Biochemist: The target is the sulfur carrier protein ThiS from Sporomusaceae: MTLTINGKEEIVANGTTLAALIQEKGLKPAVIVVEYNGTIVKKEEWPNIILKNTDCLEIVAFIGGG

The starting binder is a nanobody, numbered sequentially along its chain: EVQLLESGGGEVQPGGSLRLSCAASGFPISKAPLSWYRQAPGKQREWVSTILRSGKIIYAESVKGRFTISRDNAKNTLYLQMSSLRAEDTAVYYCAKDSFLGSISDDFDFSWGQGTLVTVKP

Modelled complex:
Amino acid sequence: MTLTINGKEEIVANGTTLAALIQEKGLKPAVIVVEYNGTIVKKEEWPNIILKNTDCLEIVAFIGGG
Amino acid sequence: EVQLLESGGGEVQPGGSLRLSCAASGFPISKAPLSWYRQAPGKQREWVSTILRSGKIIYAESVKGRFTISRDNAKNTLYLQMSSLRAEDTAVYYCAKDSFLGSISDDFDFSWGQGTLVTVKP
């Protein structure tokens, strides 16, 4: 399936959850915020979000501890 | 070239208010997530607030209800309205543009301003 992540298309395996995608990309949950189709979603929700074709993600990192 | 220029810092009494500005050039501020950070003397840089491309806003718990982030797309300027200021809010405040690429595995490169000092006198 094809997603848009931060304005760019990416191909992701069917059935991938948002939690699995974050883990595959090596991102630390404590330092990012995720907007899923216009809605900010908390880390606890990520395992329950099954990504679909044409879904849009915005992933923003923030710096803590320098 | 991306440039960020903070202003509006100064000295204020506890309970006071200040409005910080971050004039941006080289990109439309509506096209990138923008953040405020702060760094107190001898401490690590701390995230304060972010406004997303969509216009959605998030705050650090320590500033919720006291600080308001906003942007004016016509002036290409990011703002931080600070109220109910406390001594622990004393810091250099930075605005930042998130340069995170569409390939999430590659880079967390941020563009930073030079900072503006806020001092809350005890």

Structural biologist: All the structures and binding effects here are computational predictions, with no experimental measurements behind them.

Biochemist: Would Asp98Leu + Gly102Glu likely compromise the binder's hold on the target?

Structural biologist: Unlikely; the predicted hold stays about the same, so the starting design remains the parent. In CDR3, Asp98 only grazes the target's Val60 and Ala61, while leucine settles against Val60. Glu102 finds no lasting partner where glycine skims the target's Lys8 and Glu10.

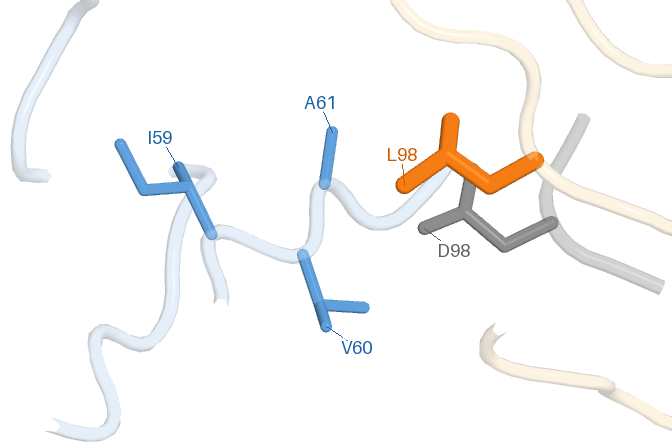
Asp98Leu beside target Ile59, Val60 and Ala61, with the old side chain gray, the new one orange and target residues blue. Here and below, any dashes link polar atoms that lie close in one sampled model; the description keeps to bonds found in a majority of the models.

Biochemist: With Ser54Thr, is binding tightened or loosened?

Structural biologist: Seemingly neither, in the prediction. Both side chains offer a hydroxyl from CDR2 that hydrogen-bonds to target Glu35. Threonine adds packing against target Glu35 and Glu58, while binder Leu52 loses touch with target Ile40. Serine stays.

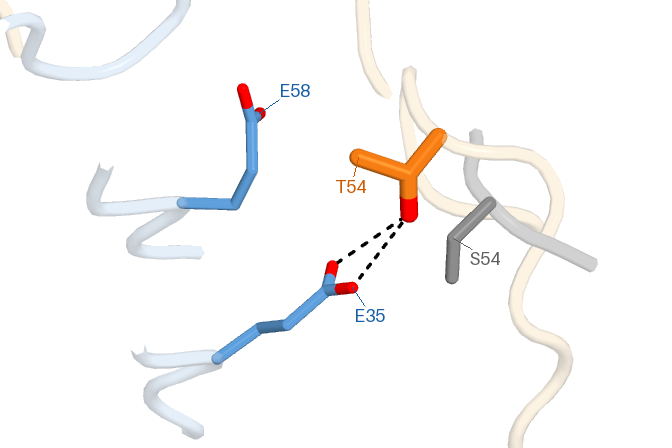
Ser54Thr with target Glu35 and Glu58.

Biochemist: Is Ile104Glu a neutral change as far as binding goes?

Structural biologist: Yes, it is computed to be about neutral, and the parent stands. Ile104 in CDR3 lies against target Ile5, Lys25, Leu27 and Ile59, whereas glutamate makes no stable contact. That suggests the isoleucine's packing is dispensable, extensive as it looks.

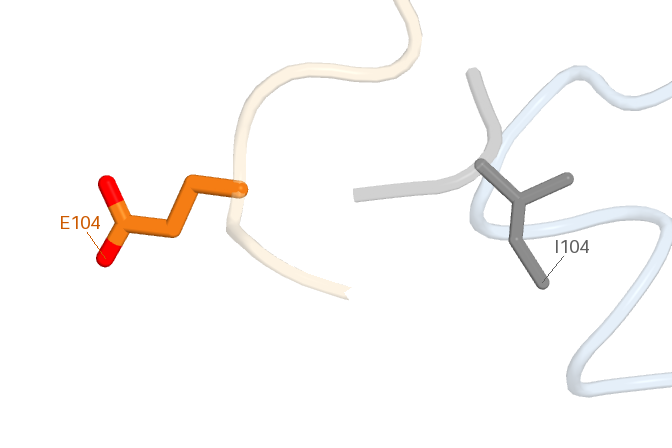
Ile104Glu, with the old binder laid onto the new pose and no target residue close enough to draw.

Biochemist: Give me a call on Leu52Lys + Arg53Lys: keep, cut, or indifferent?

Structural biologist: Cut; predicted binding worsens greatly. In the parent's CDR2, Leu52 rests against target Glu35, Ile40 and Val60, and Arg53 forms a salt bridge with target Glu58. The variant cannot be placed reliably, so its contacts are unknown. Putting a charge on a partly hydrophobic patch may be costly, but either mutation could be responsible.

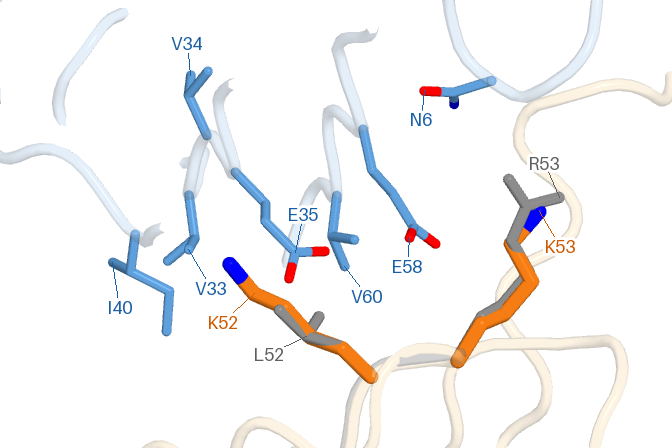
Leu52Lys + Arg53Lys laid onto the parent's pose, near target Glu35, Ile40, Glu58 and Val60.

Biochemist: Choose one label for Ile58Trp + Phe110Met: beneficial, detrimental, or neutral.

Structural biologist: Detrimental, as modelled, so both are dropped. The parent's Ile58 in CDR2 meets target Val33, and its Phe110 in CDR3 meets target Ile63. The variant's binding position is uncertain, so I can only suggest that tryptophan is too bulky or that methionine replaces the ring poorly.

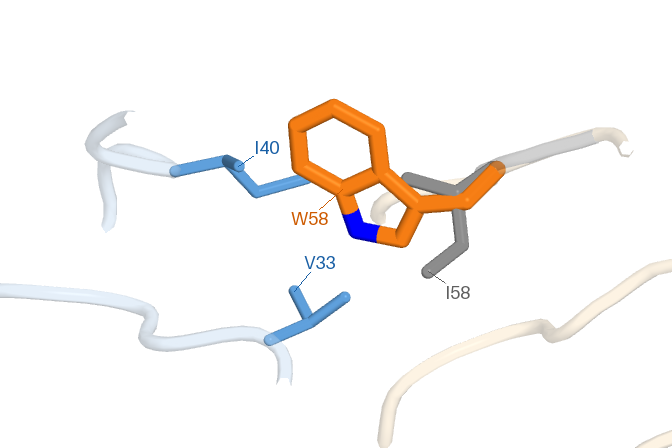
Ile58Trp laid onto the parent's pose, beside target Val33 and Ile40.

Biochemist: Would Ser103Lys + Phe108Trp tighten or loosen the grip on the target?

Structural biologist: Likely neither, by the prediction, and the parent is unchanged. In CDR3, Trp108 covers target Leu27 and Ala61 just as phenylalanine does, and Lys103 has no steady partner where serine brushes target Glu10. Binder Pro33 picks up target Glu58, with no evident benefit.

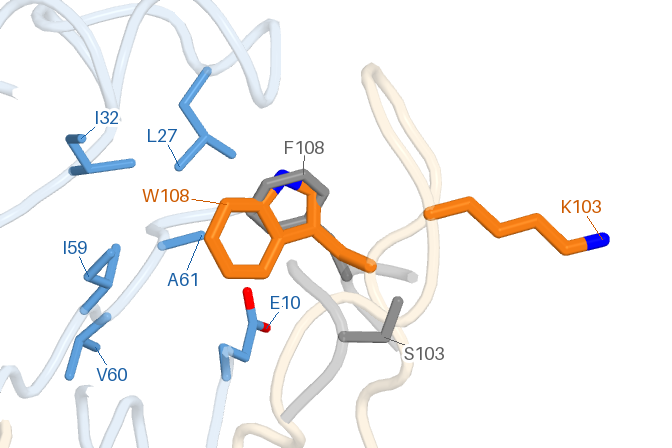
Ser103Lys + Phe108Trp with target Glu10, Leu27 and Ala61.

Biochemist: Would Asp98Phe likely compromise the binder's hold?

Structural biologist: Unlikely; the hold is predicted to tighten, and this design becomes the parent. Phenylalanine packs against target Val60 and Ala61, which aspartate hardly reaches. A large nonpolar ring plausibly suits this hydrophobic stretch of strand better than a charge, and covers more of it than the earlier leucine.

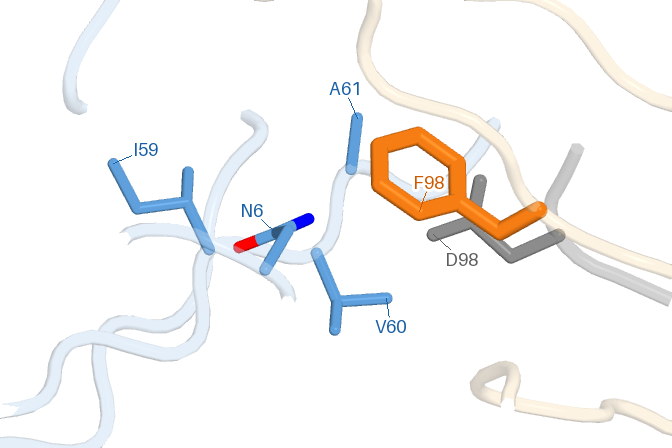
Asp98Phe with target Asn6, Ile59, Val60 and Ala61.

Biochemist: With Pro33His + Phe100Trp, is binding tightened or loosened?

Structural biologist: Tightened, by the look of the prediction, and both carry forward. In CDR1, His33 keeps proline's contact with target Val60 and adds packing and a hydrogen bond to target Glu58. In CDR3, Trp100 still lies against target Lys25 and Leu27 but trades Asn6 for Ile59. Binder Leu52 loses target Glu35. The polar bond, the broader ring or both could explain the gain.

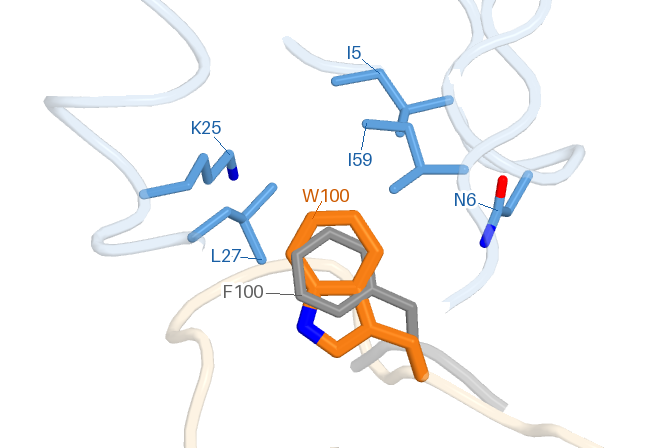
Phe100Trp among target Asn6, Lys25, Leu27 and Ile59.

Biochemist: Is Ser103Arg + Ser105Arg neutral for binding?

Structural biologist: Yes, neutral as computed, so both CDR3 serines stay. Position 103 only skims target Lys25 either way. Arg105 keeps serine's contact with target Gly26 but loses the backbone hydrogen bond to Lys25, while binder Leu52 gains target Glu35 and Ile40. Neither new charge finds a salt bridge.

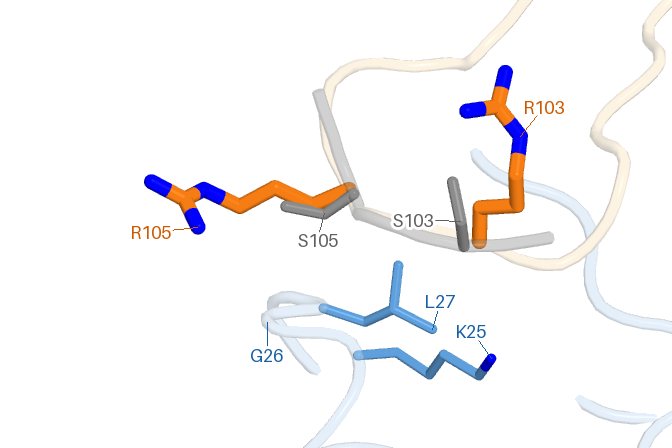
Ser103Arg + Ser105Arg with target Lys25, Gly26 and Leu27.

Biochemist: Your call on Leu52Arg + Arg53Tyr: keep, cut, or indifferent?

Structural biologist: Cut; binding is expected to be far worse. The parent has Leu52 on target Val60 and Arg53 paired with target Glu58, and no trustworthy arrangement emerges for the variant. Tyrosine cannot supply that salt bridge, and arginine may sit poorly by the valine, though the effects cannot be separated.

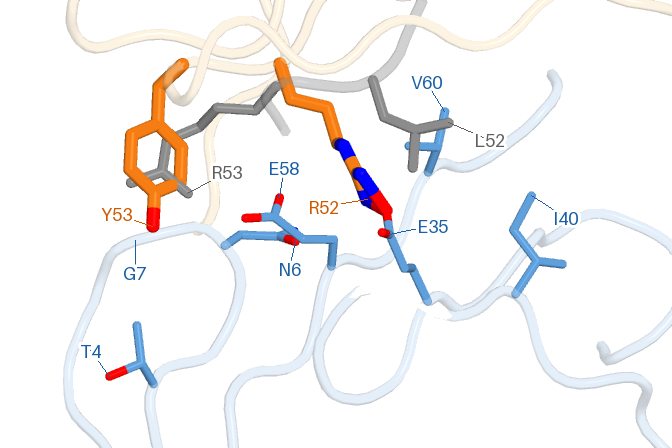
Leu52Arg + Arg53Tyr with target Glu35, Ile40, Glu58 and Val60.

Biochemist: Which label fits Leu101Asp: beneficial, detrimental, or neutral?

Structural biologist: Neutral, the prediction says, and leucine stays. This CDR3 residue just brushes target Lys8, and aspartate brushes Lys8 and Ile5, perhaps too lightly for its charge to matter. Binder Leu52 gains target Ile40, and the backbone of binder Trp100 hydrogen-bonds to target Asn6, without shifting the outcome.

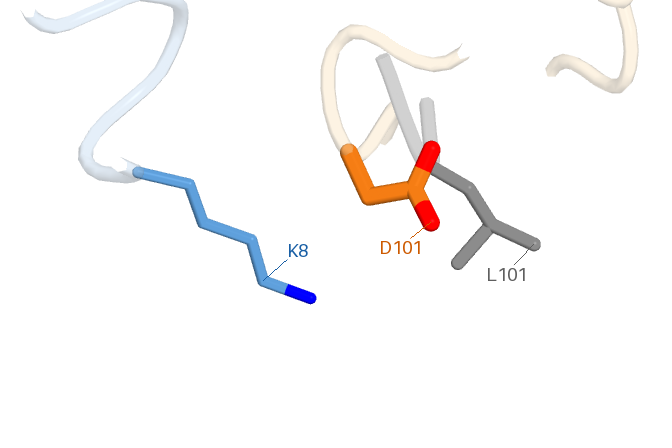
Leu101Asp beside target Lys8.

Biochemist: Would Ser54Asn + Lys56Gln tighten or loosen the grip?

Structural biologist: Loosen it greatly, as modelled, so neither is kept. Yet these CDR2 positions retain their hydrogen bonds, 54 to target Glu35 and 56 to the backbone of target Gly38, and Gln56 even adds packing against target Ile40. The contacts do not explain this loss.

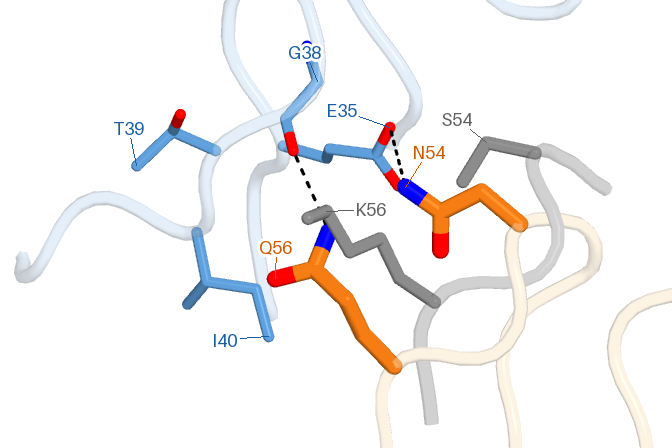
Ser54Asn + Lys56Gln with target Glu35, Gly38 and Ile40.

Biochemist: Is Lys56Thr + Ile58Leu likely to compromise the hold?

Structural biologist: Unlikely; the modelled hold tightens, making this the new parent. Thr56 exchanges lysine's hydrogen bond to the target's Gly38 backbone for one to Glu35, and touches target Ile40. Binder Leu58 keeps target Val33 but gives up Phe62. Elsewhere, binder His33 switches its hydrogen bond from target Glu58 to the Ile59 backbone, and binder Leu52 and Arg53 gain target Glu35 and Asn6, respectively. Another hydroxyl by the Glu35 carboxylate may help, but neither mutation is tested alone.

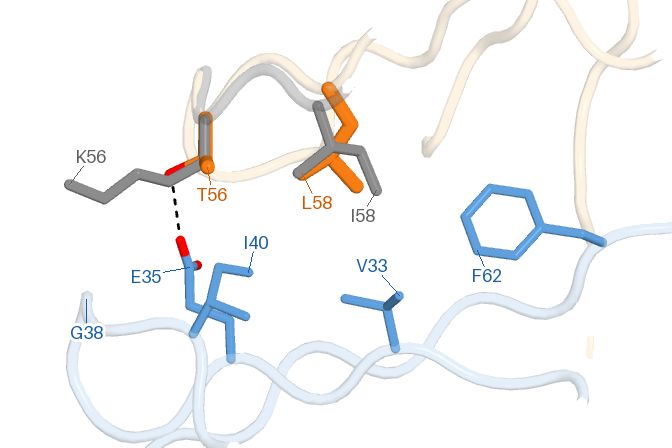
Lys56Thr + Ile58Leu with target Val33, Glu35, Gly38, Ile40 and Phe62.

Biochemist: With Leu52Met + Phe98Asn, is binding tightened or loosened?

Structural biologist: Loosened, going by the prediction, so the parent stands. Met52 keeps target Val60 but trades Glu35 for Glu58. Asn98 still meets target Val60 and Ala61, and adds a hydrogen bond to the Ala61 backbone, while binder Ser105 lets go of target Lys25, Gly26 and Leu27. The new bond may not repay the lost ring, although methionine could share the blame.

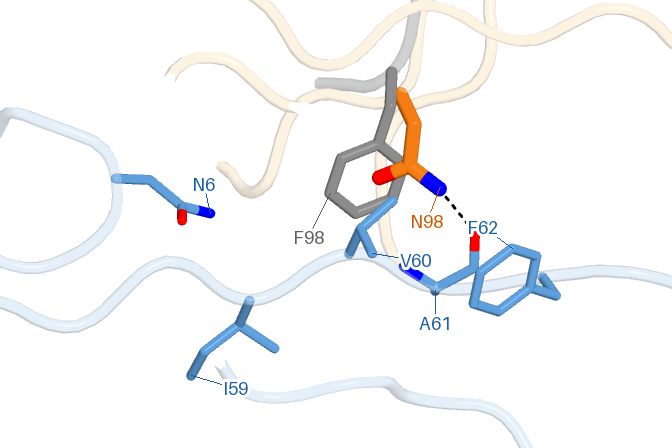
Phe98Asn with target Ile59, Val60, Ala61 and Phe62.

Biochemist: Give me a call on Ala32Tyr + Phe108Ile: keep, cut, or indifferent?

Structural biologist: Keep; predicted binding improves, and both join the parent. Position 32 in CDR1 has no stable target contact before or after, and Ile108 retains target Leu27 while losing Ile32 and Ala61. Binder His33 and the Trp100 backbone both gain contact with target Asn6, while binder Ser105 releases the target's Lys25 to Leu27 stretch. The mutated residues' own contacts do not account for the improvement, which may be indirect.

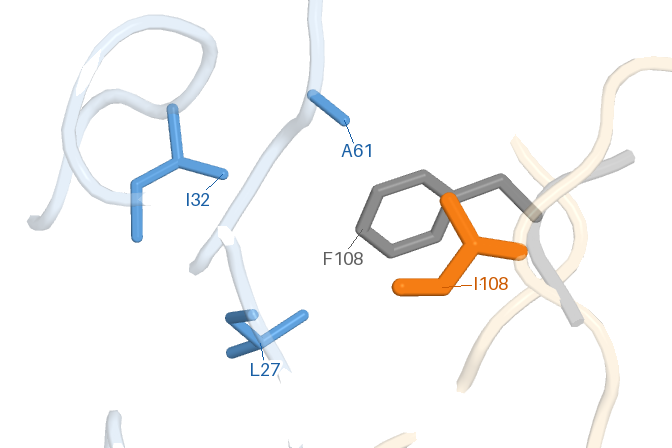
Phe108Ile with target Leu27, Ile32 and Ala61.

Biochemist: Choose a label for Phe98Leu + Ile104Leu: beneficial, detrimental, or neutral.

Structural biologist: Detrimental, as computed, and both are dropped. Leu98 reaches target Val60 but no longer Ala61, and position 104 remains marginal, near target Lys25. Binder Trp100 loses target Asn6, Lys25 and Leu27, although binder Leu101 gains target Ile59. I suspect the ring at 98 helps seat CDR3, but the pair does not isolate that.

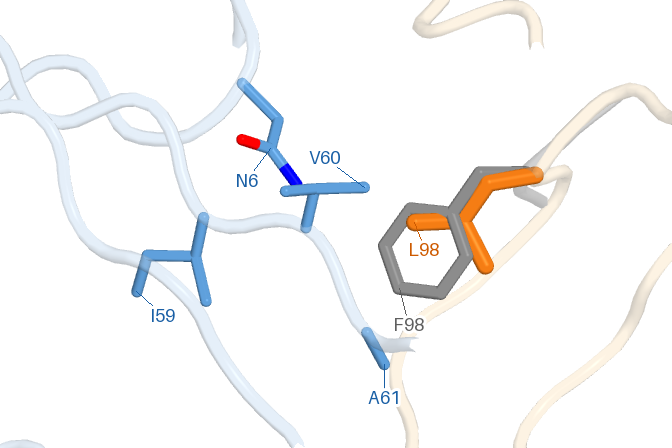
Phe98Leu with target Asn6, Ile59, Val60 and Ala61.

Biochemist: Would His33Leu + Arg53Tyr tighten or loosen the grip?

Structural biologist: Loosen it sharply, in the prediction, so the parent stays. His33 hydrogen-bonds to target Asn6 and the Ile59 backbone, whereas leucine merely rests on target Val60. Tyr53 still touches target Glu58 but loses arginine's salt bridge and its contacts with target Asn6 and Gly7. A new bond from the binder's Ser54 backbone to Glu58 apparently cannot replace that polar network.

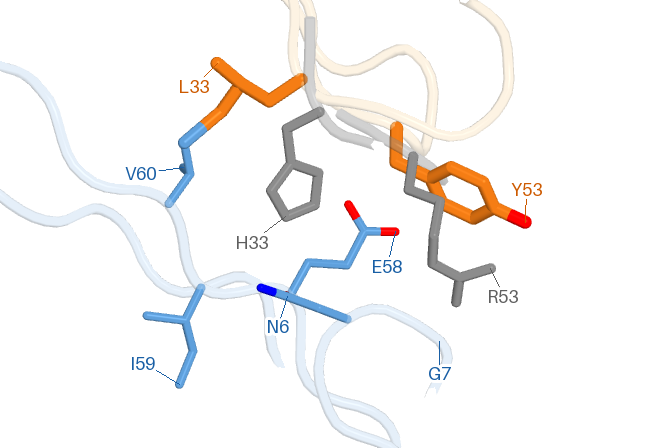
His33Leu + Arg53Tyr with target Asn6, Gly7, Glu58, Ile59 and Val60.

Biochemist: Would Leu52Tyr + Trp100Leu likely compromise the hold?

Structural biologist: Yes, severely, according to the prediction, and neither is kept. Tyr52 stays on target Val60, trades Glu35 for Glu58 and hydrogen-bonds to the target's Val33 backbone, while binder Leu58 loses Val33. Leu100 keeps target Leu27 but loses Asn6, Lys25 and Ile59, and binder Gly102 loses its backbone bond to Lys25. Crowding at 52 and reduced coverage at 100 are both plausible causes.

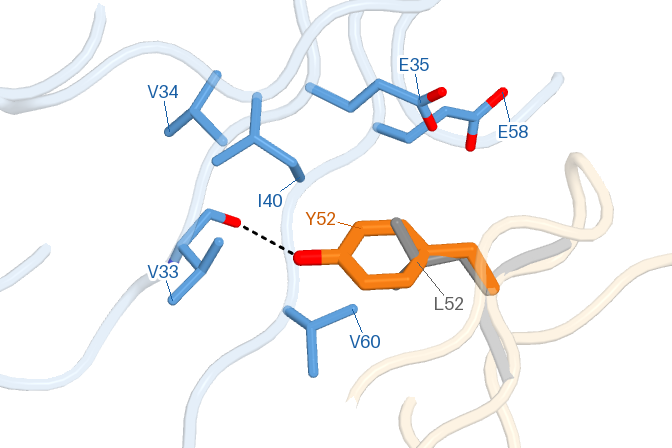
Leu52Tyr with target Val33, Glu35, Glu58 and Val60.

Biochemist: Which design comes out best overall?

Structural biologist: The one carrying Ala32Tyr + Pro33His + Lys56Thr + Ile58Leu + Asp98Phe + Phe100Trp + Phe108Ile. It is predicted to bind far better than the start, with a confidently modelled interface. Its sequence is: EVQLLESGGGEVQPGGSLRLSCAASGFPISKYHLSWYRQAPGKQREWVSTILRSGTILYAESVKGRFTISRDNAKNTLYLQMSSLRAEDTAVYYCAKFSWLGSISDDIDFSWGQGTLVTVKP

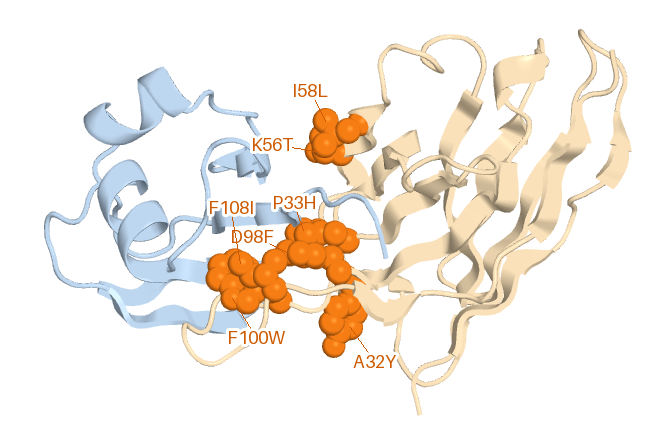
The whole final complex, with the target pale blue, the binder pale orange and side chains that differ from the start as orange spheres.

Biochemist: So what does this target want from a binder?

Structural biologist: The predictions favor hydrophobic cover alongside specific polar contacts. The clearest case is the binder's aromatic Phe98 over target Val60 and Ala61, the only gain traced to a single mutation. Binder Trp100 spans target Lys25, Leu27 and Ile59, with binder Ile108 also on Leu27, and leucines at binder positions 52 and 58 cover target Val60 and Val33. The binder's Tyr37, Trp47, Phe110 and Trp112 meet target Phe62 or Ile63 in both the starting and final designs, though they are mostly untested.

On the polar side, they favor binder His33 bonding to target Asn6 and the Ile59 backbone, binder Arg53 pairing with target Glu58, and small hydroxyl side chains at 54 and 56 facing target Glu35.

They disfavor charge or bulk at binder position 52, replacing Arg53, leucine at 33 or 100, amides at 54 and 56, tryptophan at 58 with methionine at 110, and giving up the ring at 98, although each warning comes from paired mutations. Changes from 101 to 105 bring no predicted gain, and extra contacts alone are no guarantee of one.